# Side-chain replacements in a minibinder against enamine deaminase RidA

The target is the enamine deaminase RidA: MPLLRKQYPDIAPAGPTYSRSVIAGNMMFISGCTARGTDSQGKSMLEQLDVTLGRLVAVAAAEGAGPGSFAKITCFVTSIADYQLDSDRLEELFATHFQEEYPANSLIEISALAEPGLDVEVEAVVILE

The starting minibinder: RLVVVIERLDDGKWTVLMLLTETDENGKSTTKQKTVIIDKLTEEYIESLRAKGDTTIVIFRFN

Predicted starting complex, target first:
């Protein structure tokens, strides 16, 4: 089965060691997005999460998939306490981006991300029609 | 380049996700992102987004 490997430089930065997405049949794997290269880099975790989820939604949309097609996300955060600091805002962010059709989700605390000022990274699996 | 994703909400309003990415002469890119909620999606509004230059728009009209 051939894999389709794509970059979306108008949505998220390309890197030398990964594809932004890999498509195998109707399954789309999206590399972890962050707030890198946005005004939210260095801002609060939830400000970064907003941009991060927006990037994932935009990458899926480039392949014709809406937010209800997200099967799985994995959230890597540098502080679960910061992630949960404002639970109302967190719920609002997820409702805005996923319209209450929420993917399966894992939340994992990690020590660091690739660049200074990054506090959240989210990878995704999307089902294409 | 402006990438716009428009999606209909359960209450009949619309989210408009906009990503503006600018690449400098050295190949360095920055992205500004904004999400707004609007009551009604009109052709005039869509054309106003296209008038901002090099724009890609994806619209999900059904819930």
């Amino acid at each position: 089965m051939p894999l389709l490997r794509k970059q979306y430089p108008d949505i998220a930065p390309a890197g030398p060691t990964y594809s932004r997405s890999v498509i195998a049949g109707n399954m789309m794997f999206i590399s972890g997005c962050t707030a890198r290269g946005t005004d939210s880099q260095g801002k609060s975790m939830l400000e970064q999460l907003d941009v991060t989820l927006g990037r994932l939604v935009a990458v899926a949309a480039a392949e014709g998939a809406g937010p209800g097609s997200f099967a799985k996300i994995t959230c890597f955060v540098t502080s679960i306490a910061d992630y949960q600091l404002d639970s109302d805002r967190l719920e609002e962010l997820f409702a805005t981006h996923f319209q209450e059709e929420y993917p399966a989700n894992s939340l994992i605390e990690i020590s660091a991300l690739a660049e200074p000022g990054l506090d959240v990274e989210v990878e995704a699996v999307v089902i294409l029609e | 380049r402006l990438v716009v994703v428009i999606e209909r909400l359960d209450d009949g309003k619309w989210t408009v996700l906009m990503l503006l990415t600018e690449t400098d002469e050295n190949g360095k890119s920055t992205t500004k992102q904004k999400t707004v909620i609007i009551d009604k999606l009109t052709e005039e509004y869509i054309e106003s987004l296209r008038a901002k230059g090099d724009t890609t728009i994806v619209i999900f009209r059904f819930n």

All structures and binding effects described here come from computational prediction, and none has been measured.

## Leu17 to Tyr

With binder Leu17 changed to Tyr, the complex is predicted to weaken. Leu17, on the second strand, rests against Gly54 and Val57 of a target helix. The tyrosine variant cannot be placed on the target with confidence, perhaps because the ring is too bulky for that spot. The starting design remains the incumbent.

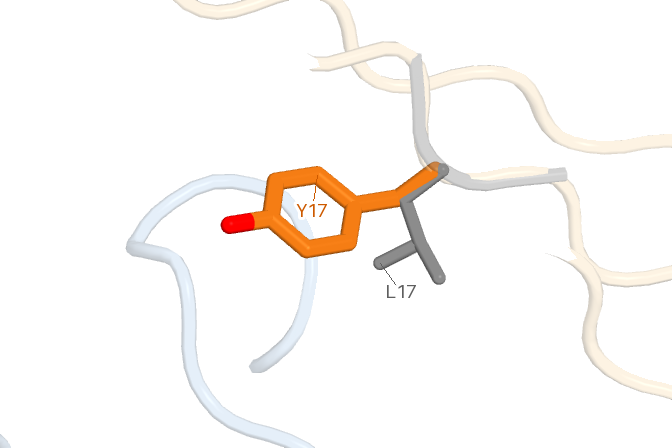
Leu17 to Tyr, with the old binder overlaid on the new pose, the old side chain gray and the new one orange; target residues, blue in other close-ups, are too distant to draw. These views use one predicted model apiece and draw its polar contacts as dashes; the text follows the consensus of the predictions, so the two can differ.

## Val58 to Tyr

Computationally, the binder carrying Val58 to Tyr binds better than the incumbent. On the fourth strand, valine touches target Ala61, while tyrosine reaches Ala62 as well. Alanines leave a helix surface fairly flat, which probably suits a broad ring. Binder Leu9 loses contact with target Gln99, and binder Gln33 with target Gly54, but Tyr58 is carried forward.

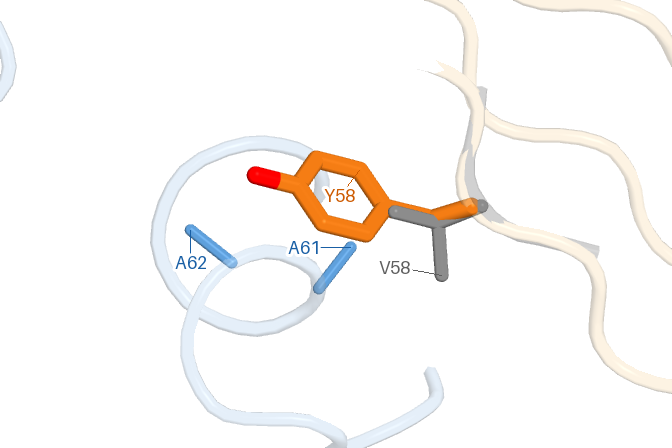
Val58 to Tyr beside target Ala61 and Ala62.

## Thr31 to Gln

Predicted affinity improves with Thr31 to Gln. This third-strand threonine hydrogen-bonds to target Arg55 and pairs backbone to backbone with target Gly37. Glutamine keeps those links, extends the pairing to target Asp39, touches Thr38 and bonds to the backbone of Ile11. Its longer reach plausibly helps tie these target loops to the binder.

Elsewhere, binder Leu9 regains target Gln99, and binder Gln33 shifts its hydrogen bond from the backbone of target Asp50 to that of Val51. Gln31 joins the incumbent.

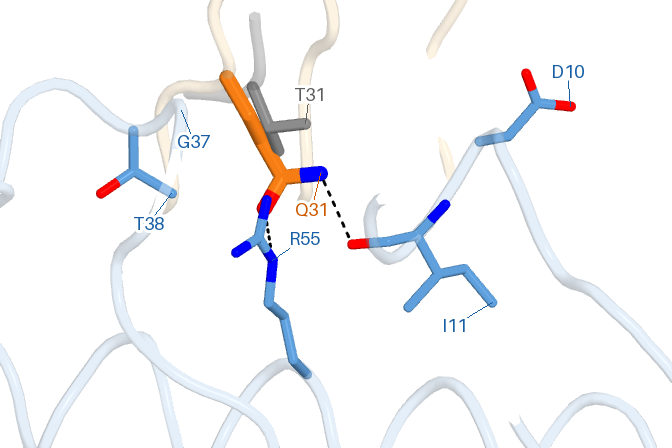
Thr31 to Gln with target Asp10, Ile11, Gly37, Thr38 and Arg55.

## Asp10 to Lys

Following replacement of its Asp10 with Lys, the binder is expected to bind about as tightly as the incumbent. Neither residue makes a lasting target contact from this loop, which may be why reversing the charge matters so little. The variant is set aside.

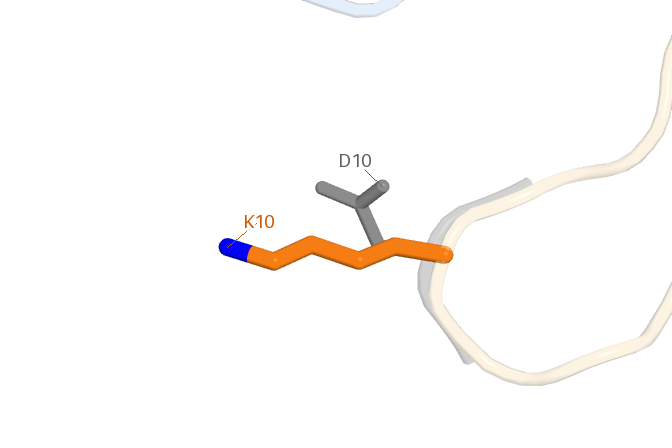
Binder Asp10 to Lys, with no target residue near enough to draw.

## Leu17 to Ile

Modelled binding with Leu17 to Ile worsens sharply. Leucine's fit against target Gly54 and Val57 gives way to a complex with no reliable arrangement. Isoleucine is the same size but branches closer to the backbone, so shape seems to matter here as well as hydrophobicity. Leu17 stays.

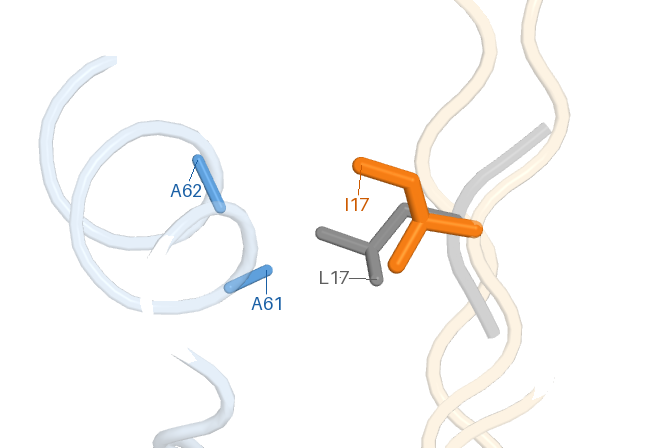
Leu17 to Ile, with the old binder overlaid on the new pose, near target Ala61 and Ala62.

## Tyr58 to Ile

Owing to the replacement of Tyr58 with Ile, the predicted complex weakens greatly. Tyrosine covers target Ala61 and Ala62, whereas the isoleucine variant has no convincing docked position. Losing the flat ring may contribute, though the contacts do not explain so steep a fall for a residue resembling the original valine. Tyr58 is retained.

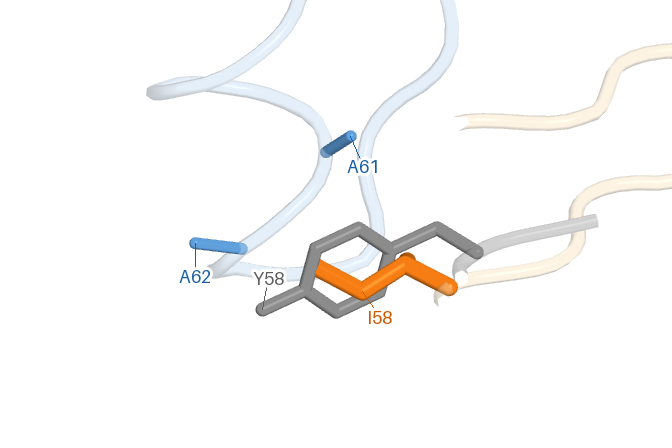
Tyr58 to Ile beside target Ala61 and Ala62.

## Leu17 to His and Leu19 to Met

Computationally, the binder carrying Leu17 to His and Leu19 to Met compares very unfavorably with the incumbent. These second-strand neighbors share a target helix, Leu17 meeting its Gly54 and Val57, and Leu19 its Arg55 and Ala58. The variant's placement is uncertain. Polar histidine may suit this surface poorly, but neither replacement can be blamed alone. Both are dropped.

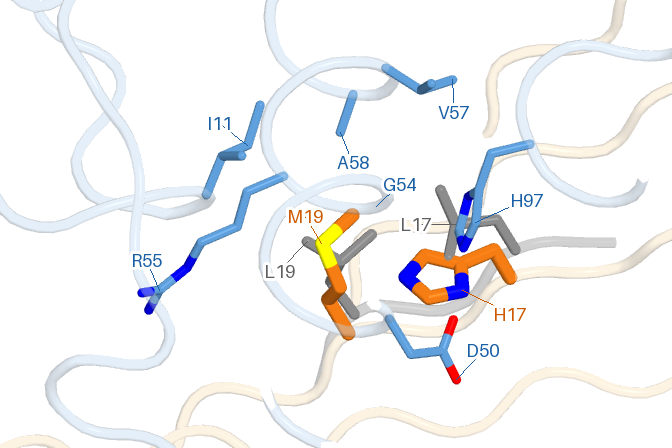
Leu17 to His and Leu19 to Met, with target residues including Gly54, Arg55, Val57 and Ala58.

## Glu7 to Ser

Predicted affinity rises with Glu7 to Ser. On the first strand, glutamate touches target Pro67 and Gln99, while serine keeps only Pro67. No new contact accounts for the gain, although a small neutral residue might avoid the cost of partly burying a charge. Ser7 is carried forward.

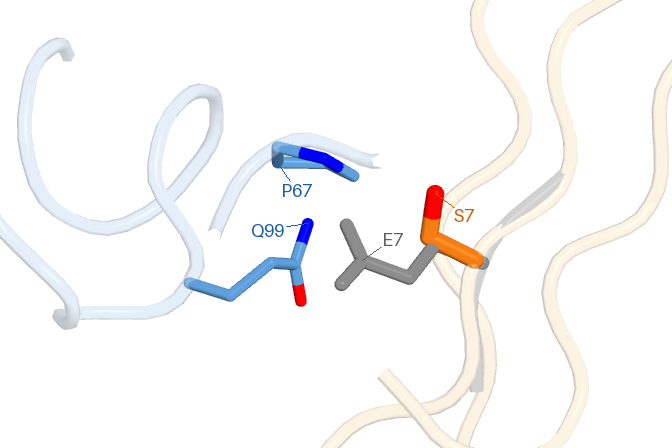
Glu7 to Ser beside target Pro67 and Gln99.

## Leu17 to Met

After the change of Leu17 to Met, the binder is expected to bind far less tightly. Methionine keeps target Gly54 but trades Val57 for Ala58, and binder Leu19 loses its hold on target Arg55 and Ala58. The longer chain appears to disturb its neighbor, and new hydrogen bonds from binder Gln31 and Gln33 do not compensate. The incumbent stands.

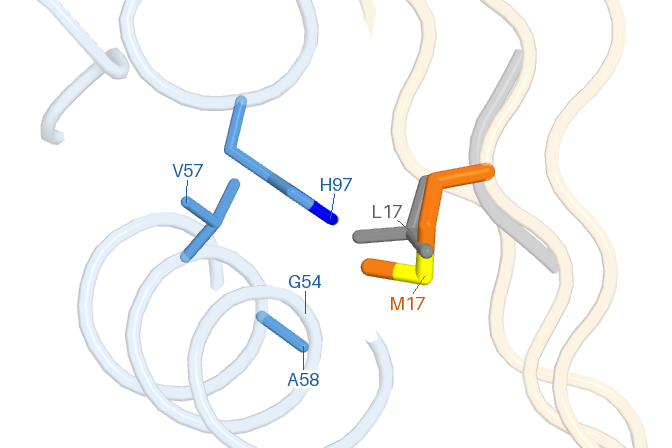
Leu17 to Met with target Gly54, Val57, Ala58 and His97.

## Tyr58 to Phe

Computed binding with Tyr58 to Phe holds. Phenylalanine lies against target Ala61 and Ala62 just as tyrosine does, suggesting that the ring does the work and the hydroxyl is dispensable. With no clear gain, the incumbent keeps Tyr58.

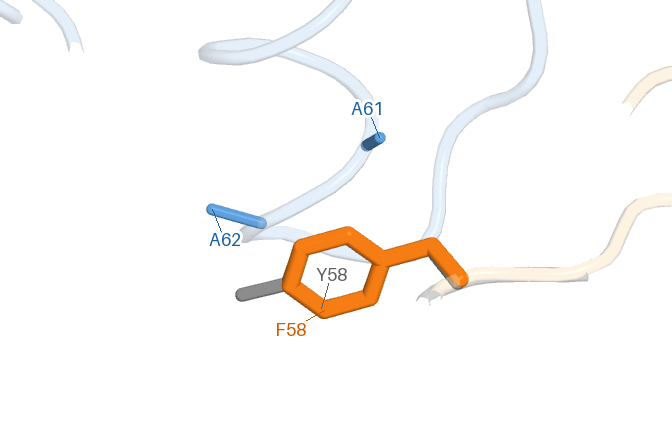
Tyr58 to Phe beside target Ala61 and Ala62.

## Leu19 to Phe and Thr30 to Val

With Leu19 to Phe and Thr30 to Val, the modelled complex weakens substantially. Phe19 adds target Gly54 to leucine's contacts with Arg55 and Ala58, while binder position 30 only grazes target Gly37 either way. Binder Gln31 shifts, gaining contacts with target Asp10 and Ile11 but losing Thr38. The ring may crowd the helix, though its effect is not isolated. Neither replacement is kept.

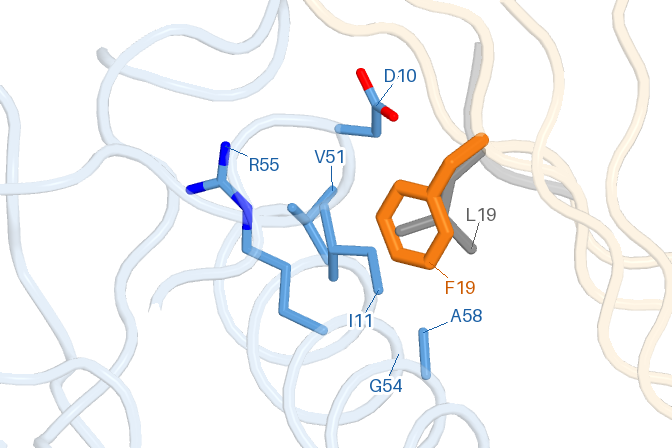
Leu19 to Phe, with target residues including Ile11, Gly54, Arg55 and Ala58.

## Val3 to Ile and Gln33 to Ala

The binder carrying Val3 to Ile and Gln33 to Ala is computed to bind far worse than the incumbent. Ile3, on the first strand, keeps target Ile11 and adds target Asp10. Ala33, on the third, still touches target Val51 but loses glutamine's hydrogen bond to its backbone, and binder Leu19 comes away from target Ala58. The missing bond is a plausible cause, but either replacement could be responsible. Both are discarded.

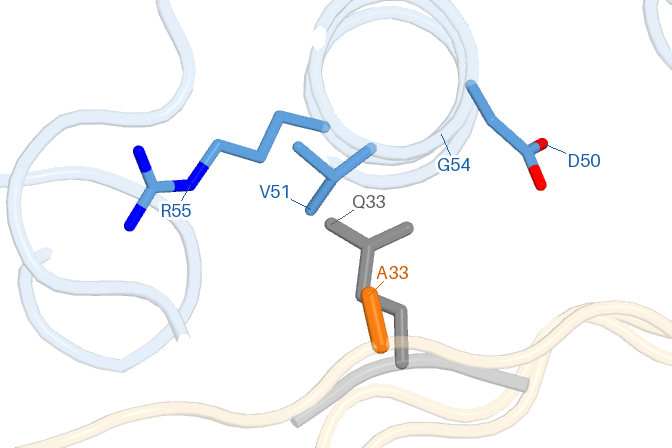
Gln33 to Ala with target Asp50, Val51, Gly54 and Arg55.

## Asn63 to Gln

Predicted affinity is essentially unaltered by Asn63 to Gln. The binder's last residue brushes target Gly66, Pro67 and Glu101 as asparagine, and Gln99 and Glu101 as glutamine. Such glancing contacts probably contribute little, and Asn63 stays.

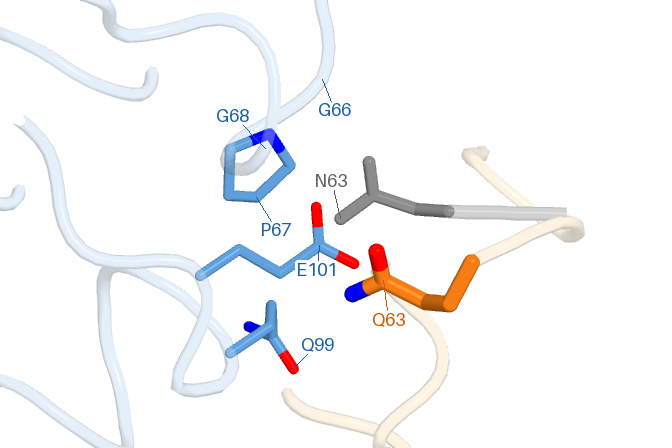
Asn63 to Gln near target Gly66, Pro67, Gly68, Gln99 and Glu101.

## Gln33 to Tyr

Following the change of Gln33 to Tyr, the binder is predicted to hold the target much less tightly. Tyrosine exchanges the hydrogen bond to target Val51 for bonds to Asp50 and His97, and covers more of the helix. However, binder Leu19 loses target Arg55 and Ala58, and binder Gln31 loses its bond to target Ile11. The ring seems to gain contacts at its neighbors' expense, and Gln33 is retained.

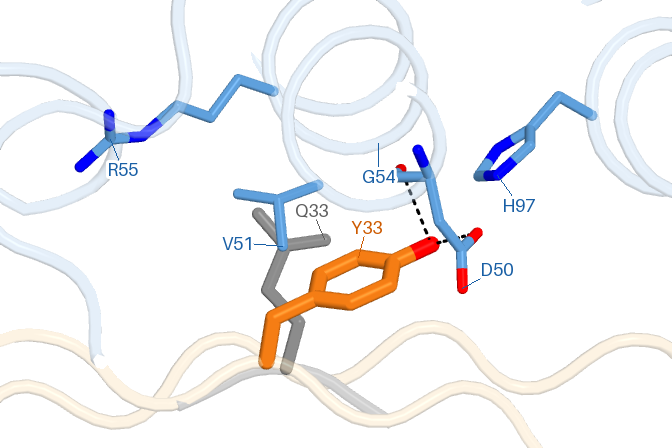
Gln33 to Tyr with target Asp50, Val51, Gly54, Arg55 and His97.

## Arg1 to Lys and Asp10 to Lys

Modelled binding with Arg1 to Lys and Asp10 to Lys improves. Binder Lys1 still touches target Asp10 but lacks arginine's salt bridge to it. Binder position 10, previously without a lasting contact, now skims target Gln99, Glu100 and Glu101, where a positive charge may be welcome. Yet Lys10 alone makes little difference in the earlier variant that has Glu7, so the credit belongs to the pair. Both enter the incumbent.

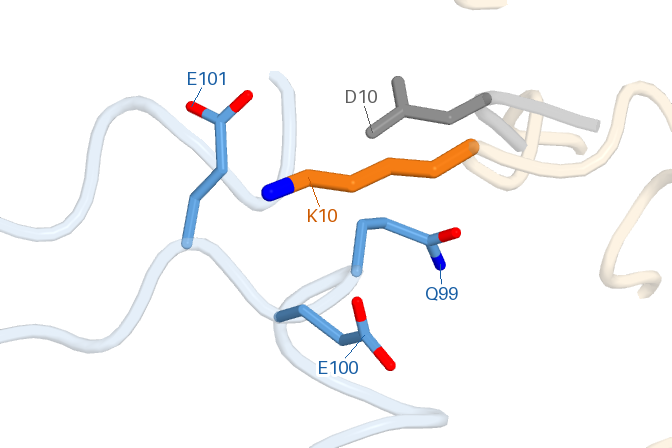
Binder Asp10 to Lys near target Gln99, Glu100 and Glu101.

## Phe62 to Arg

With Phe62 changed to Arg, the complex is predicted to stay about as stable as before. Neither side chain consistently reaches the target from this binder loop, which likely explains the tolerance for such different chemistry. Phe62 remains.

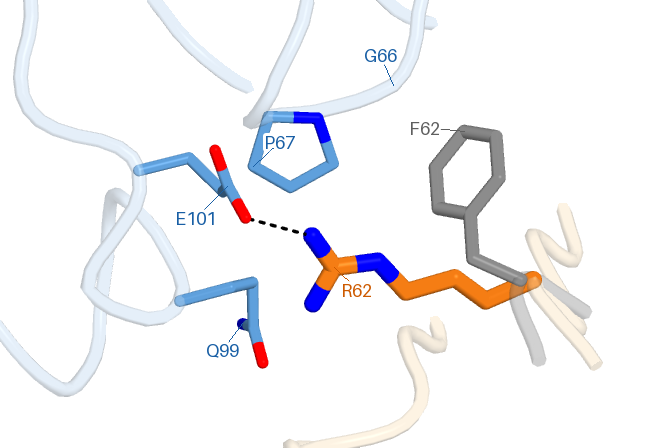
Phe62 to Arg with target Gly66, Pro67, Gln99 and Glu101.

## Lys10 to Tyr

Computationally, the binder carrying Lys10 to Tyr binds comparably to the incumbent. Tyrosine settles against target Glu100, where lysine only skirts the loop from Gln99 to Glu101. Closer packing may offset a lost charge attraction. Lys10 is kept.

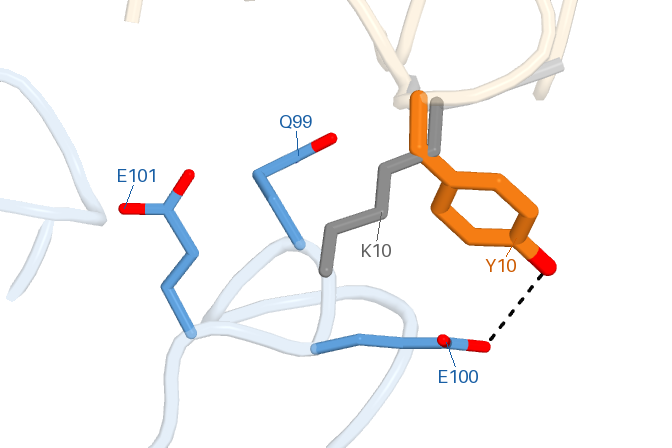
Lys10 to Tyr near target Gln99, Glu100 and Glu101.

## Arg8 to Gln

Expected affinity is about the same with Arg8 to Gln. A faint first-strand contact with target Gln99 becomes a hydrogen bond from the binder's backbone, and binder Lys32 gains a salt bridge to target Asp39. These additions bring no clear benefit, perhaps because water competes for the same groups. Arg8 stays.

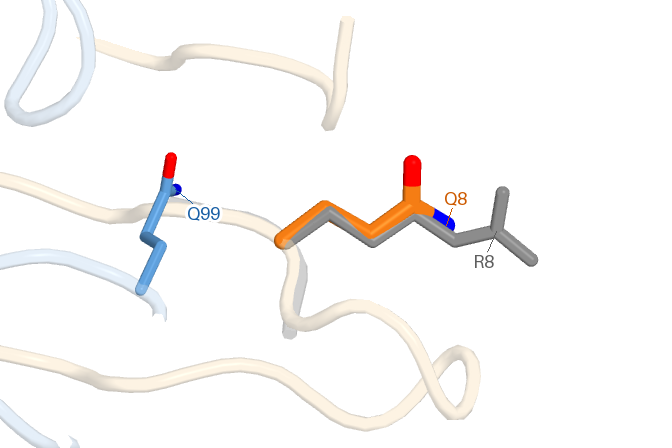
Arg8 to Gln beside target Gln99.

## Ser29 to Thr

After the change of Ser29 to Thr, the binder is predicted to bind about as tightly as the incumbent. Either residue makes only marginal contact with target Gly37 from the third strand, so the added methyl group probably has little to press against. The incumbent is unchanged.

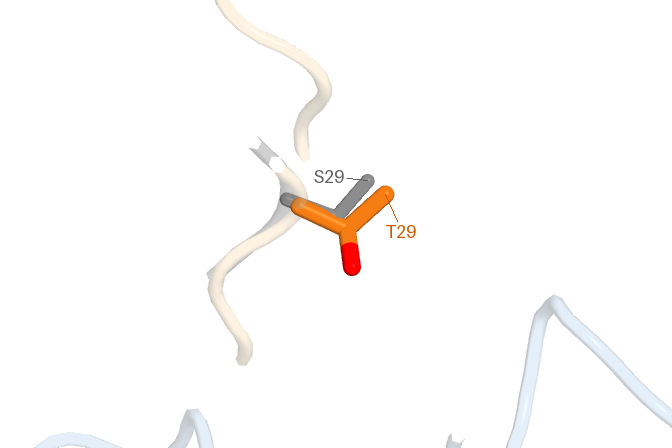
Ser29 to Thr, with no target residue close enough to show.

## The best design

The best design carries Arg1 to Lys, Glu7 to Ser, Asp10 to Lys, Thr31 to Gln and Val58 to Tyr. It is predicted to bind far better than the starting design, and its interface is modelled with confidence.

Its sequence: KLVVVISRLKDGKWTVLMLLTETDENGKSTQKQKTVIIDKLTEEYIESLRAKGDTTIYIFRFN

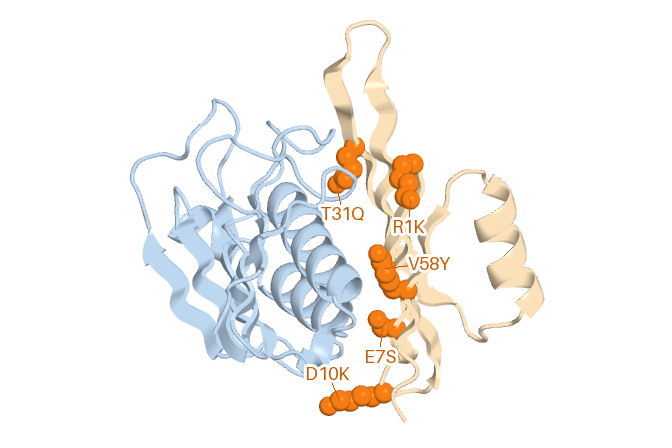
The whole final complex, with the target pale blue, the binder pale orange and side chains that differ from the start as orange spheres.

## What RidA wants from a binder

The predictions favor closely fitted hydrophobic side chains along the target helix from Gly54 to Ala62. Binder Val5, Leu17, Leu19, Tyr58 and Phe60 cover this stretch. Leucine outperforms every alternative tried alone at position 17, and position 58 does best with an aromatic ring, either Tyr or Phe. Leucine is also the safer choice at 19, although its replacements appear only in pairs.

Beside that patch, the favored residues are glutamines that reach the target's backbone, with binder Gln31 bonding to target Ile11 and binder Gln33 to target Val51. At the edges, the predictions prefer a small serine at binder position 7, against target Pro67, and lysines at binder positions 1 and 10 together, with tyrosine comparable at 10. Binder positions 8, 29, 62 and 63 tolerate the replacements tried.

The predictions argue against reshaping binder Leu17, putting isoleucine at 58 or placing a bulky ring at 33. They also caution against chasing extra contacts: several variants that add hydrogen bonds while loosening binder Leu19 from the target helix are predicted to bind much worse.